This site on an Acetobacteraceae acetyltransferase poses a mixed chemical problem. Its strands set nonpolar side chains beside charged ones, and its loops mix prolines with polar groups, so a binder must cover hydrophobic surface without leaving buried charges unpaired. The binder here is an antibody Fv, numbered sequentially along each chain.

Target: MTDAEILGAQAPKHAVIYRDGDAVGMLLPITTSVWEVHCGAASAMRGKAALAAFRRLLSEFWFDHPEVQELIGVMKSEHLCARYNAARLGFERVNTSPIAWPDGTVRETADYRMKRP

Starting design: VH: QVQLLESGGKLVKPGGSLRLSCAASGFTFSEYLMIWIRQAPGKGLEWISYIYWYGDNPIYADSLMGRFTISRDNAKNSLYLQMNSLRTEDTAVYYCARFLLLTSSRGRVTLALDHWGQGTLVTVSS VL: DIVMTQSPLSLPVTPGEPASISCRSSQSVVDWSGNTLLEWYLQKPGQSPQLLIYLVSNRFSGVPDRFSGSGSGTDFTLKISRVEAEDAGVYYCMQRSYDSLTFGGGTKVEIK

The predicted pose of the binder on its target:
Amino acid sequence: MTDAEILGAQAPKHAVIYRDGDAVGMLLPITTSVWEVHCGAASAMRGKAALAAFRRLLSEFWFDHPEVQELIGVMKSEHLCARYNAARLGFERVNTSPIAWPDGTVRETADYRMKRP
Amino acid sequence: QVQLLESGGKLVKPGGSLRLSCAASGFTFSEYLMIWIRQAPGKGLEWISYIYWYGDNPIYADSLMGRFTISRDNAKNSLYLQMNSLRTEDTAVYYCARFLLLTSSRGRVTLALDHWGQGTLVTVSS
Amino acid sequence: DIVMTQSPLSLPVTPGEPASISCRSSQSVVDWSGNTLLEWYLQKPGQSPQLLIYLVSNRFSGVPDRFSGSGSGTDFTLKISRVEAEDAGVYYCMQRSYDSLTFGGGTKVEIK
């Protein structure tokens, strides 16, 4: 599967892409110290395997970018398994609000933050 | 006090070249995304290019067709725009601006152009 | 490319009266995090632009509360509840993406 198929859309030009098998991490620079992250994995990569892959991707990112202090993540609140994995990766939920998405739906959406370990 | 001061605008003939500078002070320049935006006389605003703090992989408006090059020198707190193959349509006031990280009342974050320089006038005419 | 269309092009206003400026995007301006990246800028006569509103409705520091932004989808509005003389100038909406920015054509607010 392509990165775009796993992520659900084409990445922006400045996205930094990490891949581990069928797991993809997309990192978007916002400031020198604050970056935005979006992760996905193919449906065949689930549970502990996906979590381990995301940990490896983030570890590589933290090594490559020593100036970055914080990651911002966003998840739709109905995705309980994704929220569980965020907590195990070290993200903390900091906000929840209804967001109108480009597909025309309004979904309860959680904001997550992760500080550099 | 945050300050951005553009310089180098002058009259040039079509086909000529010109380098604009933007001197920054009052903030840690090397931590900010910077942008050039222009405004033709009596017209609206048009973005040109922005550049990340590390200075590589800048982004350009498609309309420039490779004629302009953005750069920065973080040791000198300066942003630059090299303009080549100038056309009469490039006549404009050229602004530099910075992106500032802002937080909404609901905790969402974005970047916005909180500070703009005074602008420098480039006139391309025979 | 996203096109930002403003109306009206010119808006003469009596001091103390309300003003309303419309901005329409040709497509959704929502980013990967679900933020609607719609901003408003004011350029007063002889000055460079200044930020008024970000994320549709958030006033930048120092902007008076008579300014308010609203909207969703592709339709956005800037309102001034009671126009003052210092509010004269050209108002621009702007969408921002990770890859580009697009300004609307501007709305010139004139004090009658």

All structures and binding outcomes are computed predictions, not measurements. Each variant is compared with the reference, the best design so far, initially the starting design.

## Variant 1

Light W32->L with light S33->Y is a predicted loser for binding, by a wide margin. In the reference, light W32 rests against target L7, A9, P12, M26 and H38, and light S33 hydrogen-bonds to target E36. The variant cannot be placed reliably, but leucine may cover too little and tyrosine may crowd its neighbours.

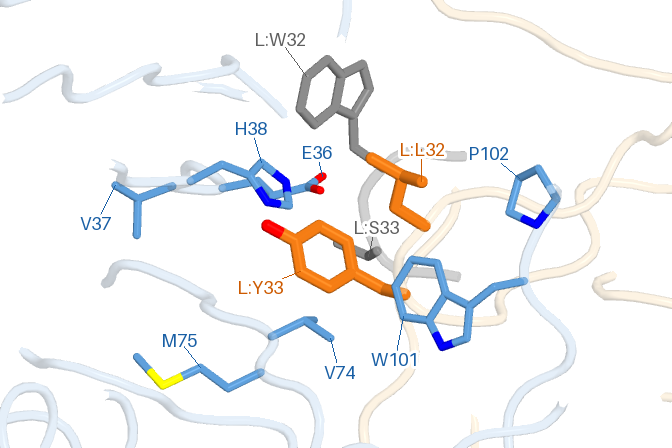
Light W32->L and S33->Y are overlaid on the reference pose near target E36, H38 and V74, with old side chains gray, new ones orange and target residues blue. Here and below, any dashes link polar atoms that lie close in one sampled model; some don't hold up in repeat predictions, and the text doesn't count them.

## Variant 2

With heavy R108->F and light S33->T, predicted binding weakens sharply. Phenylalanine cannot reproduce the salt bridge from heavy R108 to target D111, while threonine keeps a hydroxyl that could reach target E36. No dependable structure emerges to show either mutation's effect.

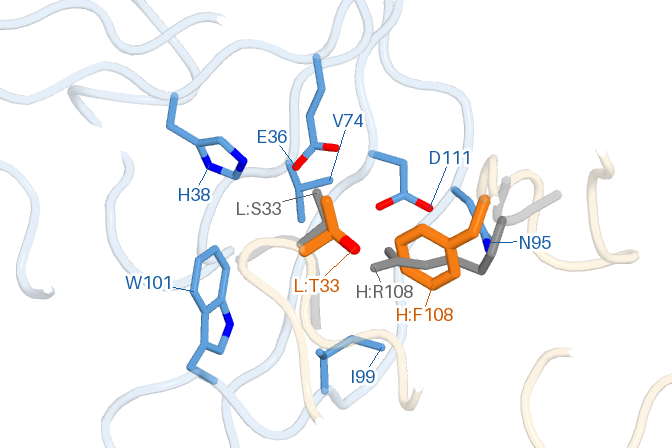
Heavy R108->F and light S33->T are shown with target E36, V74 and D111.

## Variant 3

Built from the reference, the heavy Y52->M, G107->D and R108->G variant is predicted to be much the weaker binder. Its placement is uncertain. It removes a ring lying against target H14 and P29, and the arginine paired with target D111. An acid at heavy 107, formerly grazing target R113, apparently cannot compensate.

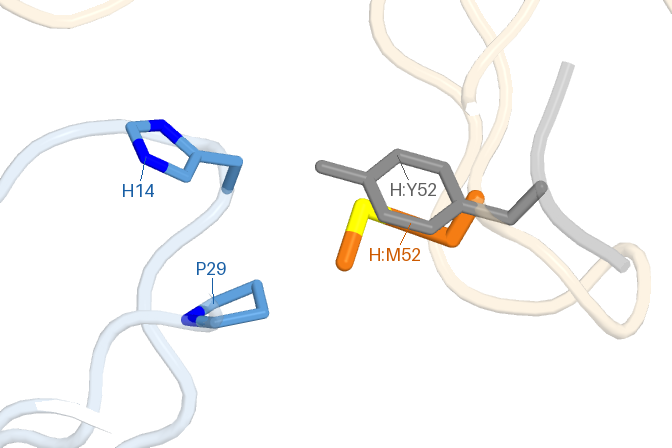
Heavy Y52->M is shown with target H14 and P29.

## Variant 4

Introducing heavy Y50->E, R106->L and R108->S is expected to lower binding greatly. The original residues respectively skim target H14, bond through the backbone to target N95, and pair with target D111. The new contacts are unresolved, though the missing salt bridge is again a plausible cost.

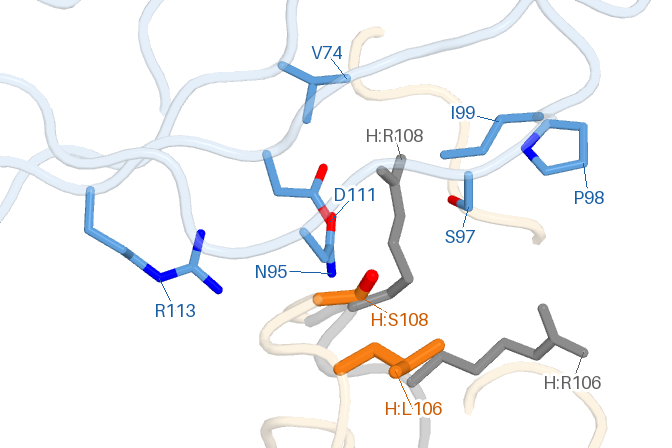
Heavy R108->S and R106->L are shown with target N95, I99 and D111.

## Variant 5

The computed effect of heavy R108->H with light G34->L is strongly detrimental. Histidine hydrogen-bonds to target S97 and D111, and leucine packs against target I99, W101 and P102, where glycine made little contact. Mostly neutral histidine forms no salt bridge, suggesting that the added contacts may not replace a charge pair.

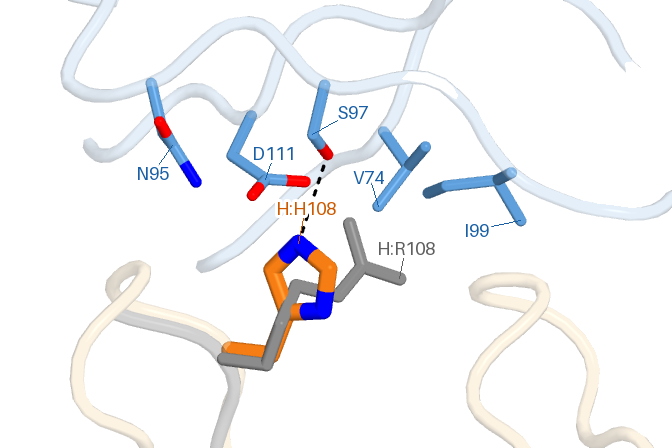
Heavy R108->H is shown with target S97, I99 and D111.

## Variant 6

Carrying heavy N57->D and L101->Y, the antibody is predicted to bind more strongly than the reference. Heavy 57, previously without a steady partner, bonds through its backbone to target H14. The larger tyrosine extends packing from target T31 to I30. Either could explain the gain, and both pass into the new reference.

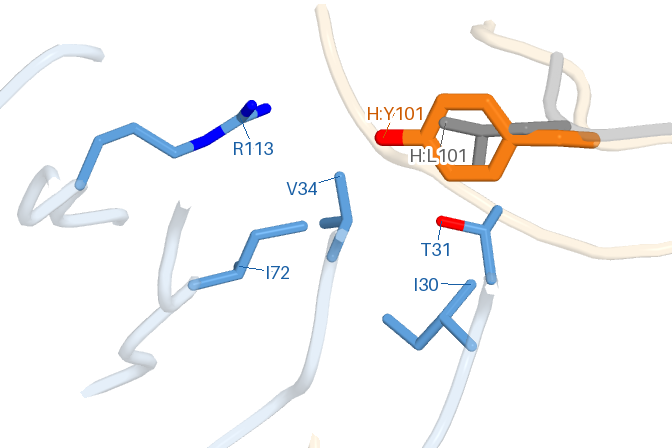
Heavy L101->Y is shown with target I30, T31 and V34.

## Variant 7

Heavy R108->A with light D99->Y counts as a large predicted loss. No trustworthy complex results. Alanine cannot pair with target D111, and tyrosine may disturb the fit of light 99, which lay against target P12 and K13 and bonded to the latter's backbone.

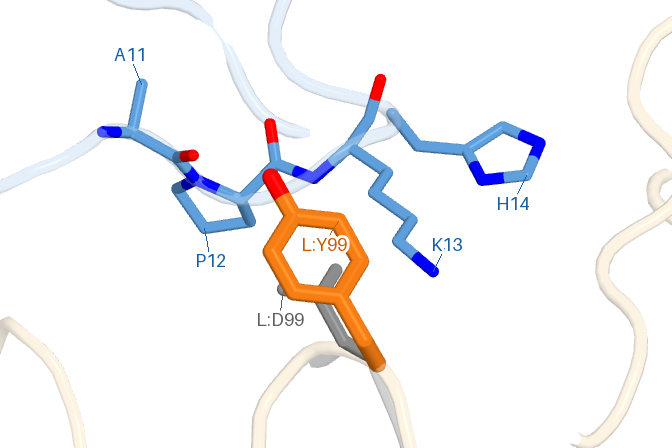
Light D99->Y is overlaid on the reference pose near target P12 and K13.

## Variant 8

With light S33->N, G34->K and Y98->W, modelled binding falls steeply. Asparagine keeps the bond to target E36, and lysine gains packing on target I99, W101 and P102. Tryptophan, however, loses tyrosine's bond to target E36 and contact with target L28, while light V30 leaves target P102. These losses may outweigh the additions.

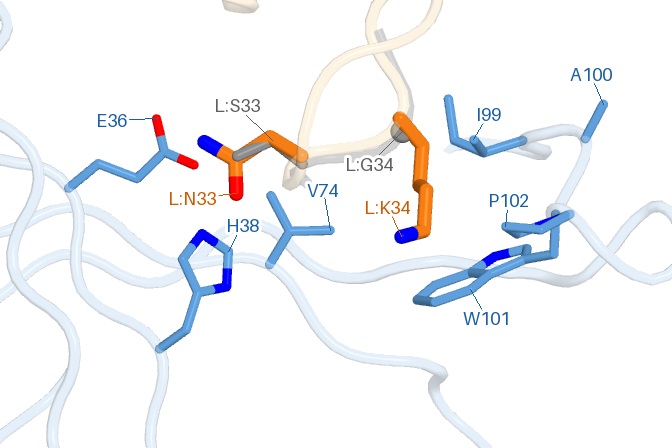
Light S33->N and G34->K are shown with target E36, I99, W101 and P102.

## Variant 9

The heavy I59->V, light S28->R variant is predicted to be a weaker binder than the reference. Arginine retains serine's contact with target P102. Valine, one carbon smaller than isoleucine, no longer holds against target K13 and H14, which suggests that reach matters here.

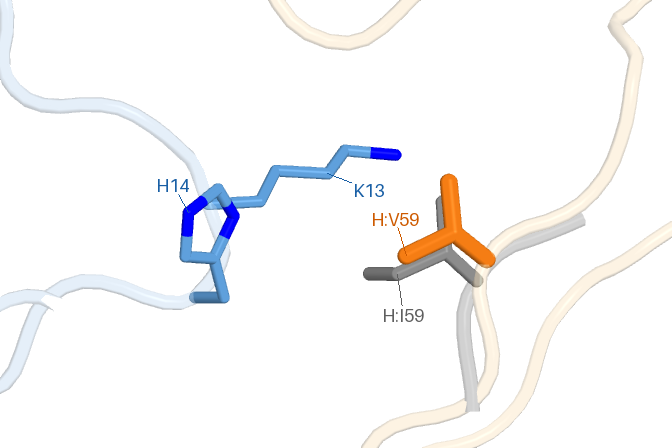
Heavy I59->V is shown with target K13 and H14.

## Variant 10

Introducing heavy Y52->F, heavy L111->W and light G34->D lowers predicted binding severely. Phenylalanine preserves packing on target H14 and P29, tryptophan adds a bond to the target I30 backbone, and aspartate makes only glancing contact. The cost may be indirect, since heavy R108, heavy V109 and light V30 lose packing on target D111, I72 and P102, respectively.

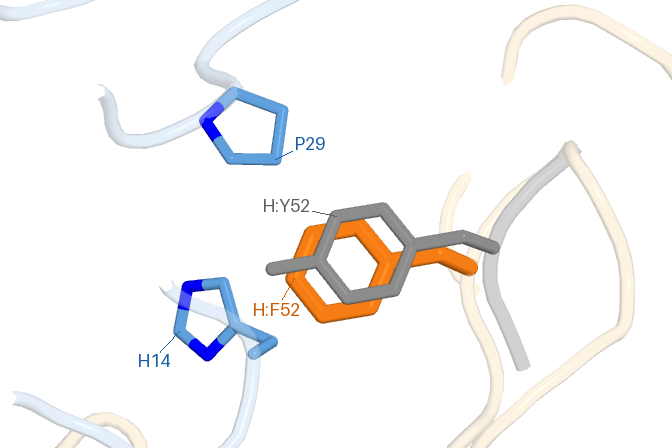
Heavy Y52->F is shown with target H14 and P29.

## Variant 11

The predicted effect of heavy W53->Q with light S33->W is highly unfavorable. The binding geometry is undetermined. Glutamine probably cannot match the broad ring spanning target P29 through T32, and tryptophan may not fit where serine bonded to target E36.

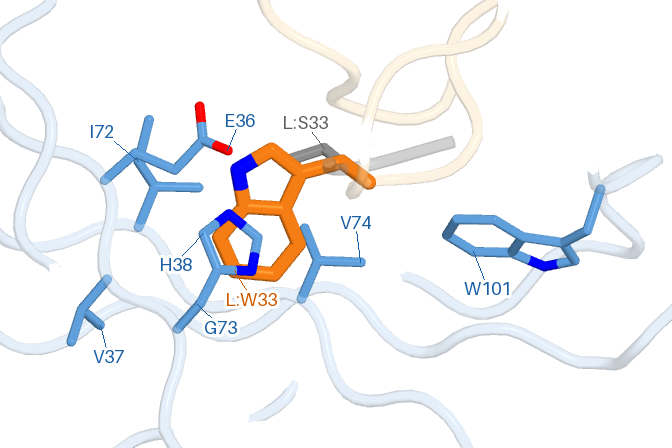
Light S33->W is overlaid on the reference pose near target E36, H38 and V74.

## Variant 12

Carrying heavy V109->E and light W32->I, the antibody is expected to bind far more weakly. Glutamate stays against target I72 and adds a salt bridge to target R113, but isoleucine loses tryptophan's contacts with target L7 and P12. Reduced coverage, or the cost of partly burying an acid, may be responsible.

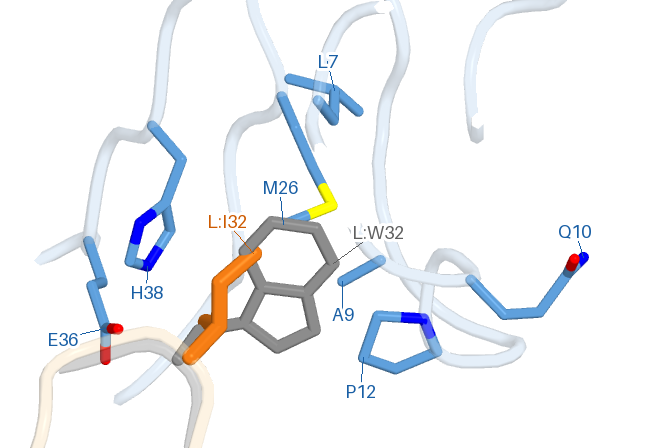
Light W32->I is shown with target L7, A9, P12, M26 and H38.

## Variant 13

Heavy D56->E, I59->Y and R106->P together are a predicted winner for binding. Tyrosine keeps the packing on target K13 and H14 and adds hydrogen bonds to that histidine's backbone and side chain. Proline retains the backbone bond to target N95, nestles against target V94 and N95, and may stiffen its loop. Heavy 56 still has no stable contact. Elsewhere, heavy P58 and S105 gain bonds to target K13 and N95, respectively, while light D99 releases target K13. All three mutations enter the reference, their individual contributions unresolved.

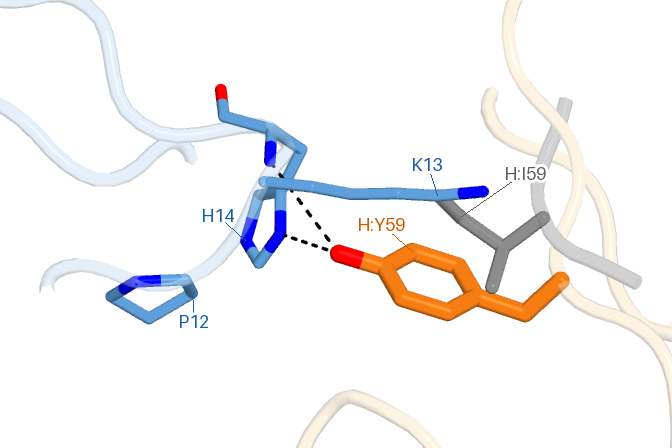
Heavy I59->Y is shown with target P12, K13 and H14.

## Variant 14

With heavy W53->S, light W32->Q and light Y98->N, computed binding drops sharply. No reliable arrangement is found. Smaller polar groups replace rings that covered target P29 through T32 and the surface around target P12, probably sacrificing hydrophobic burial.

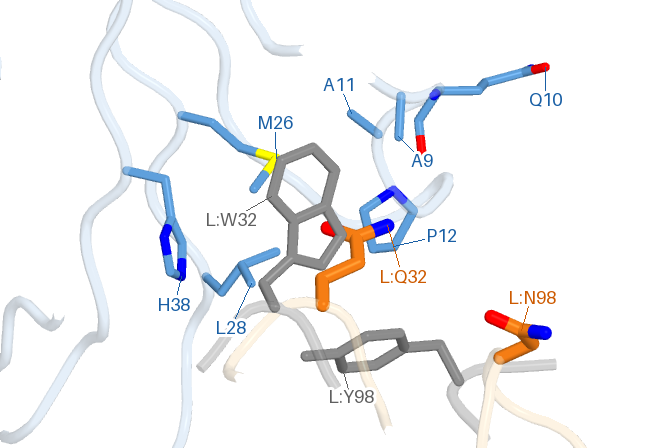
Light W32->Q and Y98->N are overlaid on the reference pose near target P12, M26 and L28.

## Variant 15

Built from the reference, the heavy R108->H, light S33->L and light G34->W variant is predicted to be far weaker. Histidine bonds to target N95 and S97 instead of T109 and D111. Both light-chain replacements add packing around target V74, but leucine cannot keep serine's bond to target E36. Lost partners for both acids plausibly explain the result, although light Y98 regains a bond to target E36.

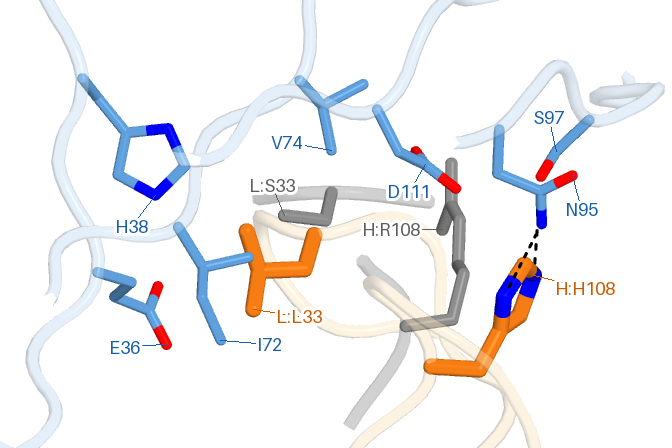
Light S33->L and heavy R108->H are shown with target E36, V74, N95 and D111.

## Variant 16

Introducing heavy P106->S and L111->I is expected to lower binding. Serine keeps the backbone bond to target N95 but loses proline's packing, and isoleucine only brushes target I30, where leucine sat closely. Hydrogen bonds from heavy P58, Y59 and S105 also disappear, suggesting that shape changes spread across the interface.

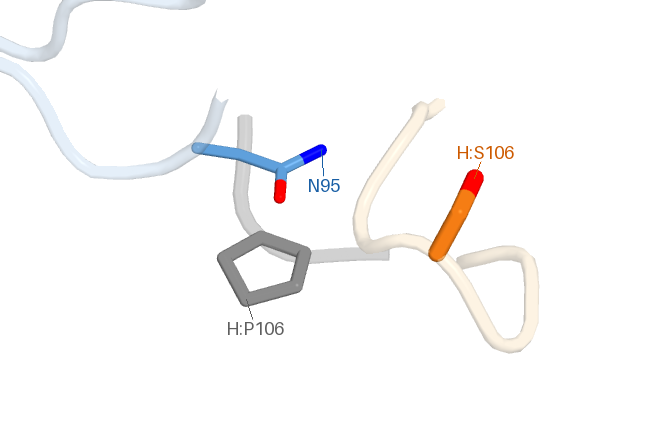
Heavy P106->S is shown beside target N95, with the reference laid onto the new pose.

## Final design

The best design overall is variant 13, carrying heavy D56->E, N57->D, I59->Y, L101->Y and R106->P. Its interface is confidently modelled, and it is predicted to bind better than the start.

Final sequence: VH: QVQLLESGGKLVKPGGSLRLSCAASGFTFSEYLMIWIRQAPGKGLEWISYIYWYGEDPYYADSLMGRFTISRDNAKNSLYLQMNSLRTEDTAVYYCARFLYLTSSPGRVTLALDHWGQGTLVTVSS VL: DIVMTQSPLSLPVTPGEPASISCRSSQSVVDWSGNTLLEWYLQKPGQSPQLLIYLVSNRFSGVPDRFSGSGSGTDFTLKISRVEAEDAGVYYCMQRSYDSLTFGGGTKVEIK

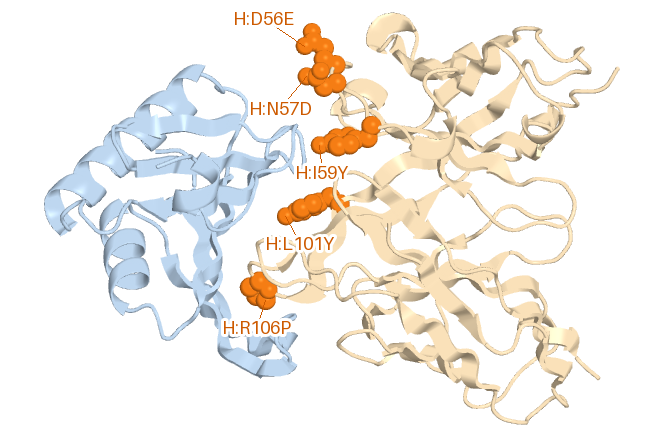
The final complex shows the target in pale blue and the binder in pale orange, with side chains that differ from the start as orange spheres.

The predictions favor broad aromatic coverage: light W32 and Y98 around target P12, heavy Y52 and Y59 at target H14, and heavy W53 and Y101 around target I30 and T31. They also favor specific partners for the acids, with cationic heavy R108 at target D111 and small, polar light S33 at target E36. Heavy P106 and L111 supply close nonpolar packing on target V94 and I30, respectively.

Because every variant combines mutations, these preferences remain inferences. The predictions argue against shrinking the interface tryptophans, shortening heavy 59, enlarging light 33 or light G34, and giving up the heavy R108 salt bridge for extra packing.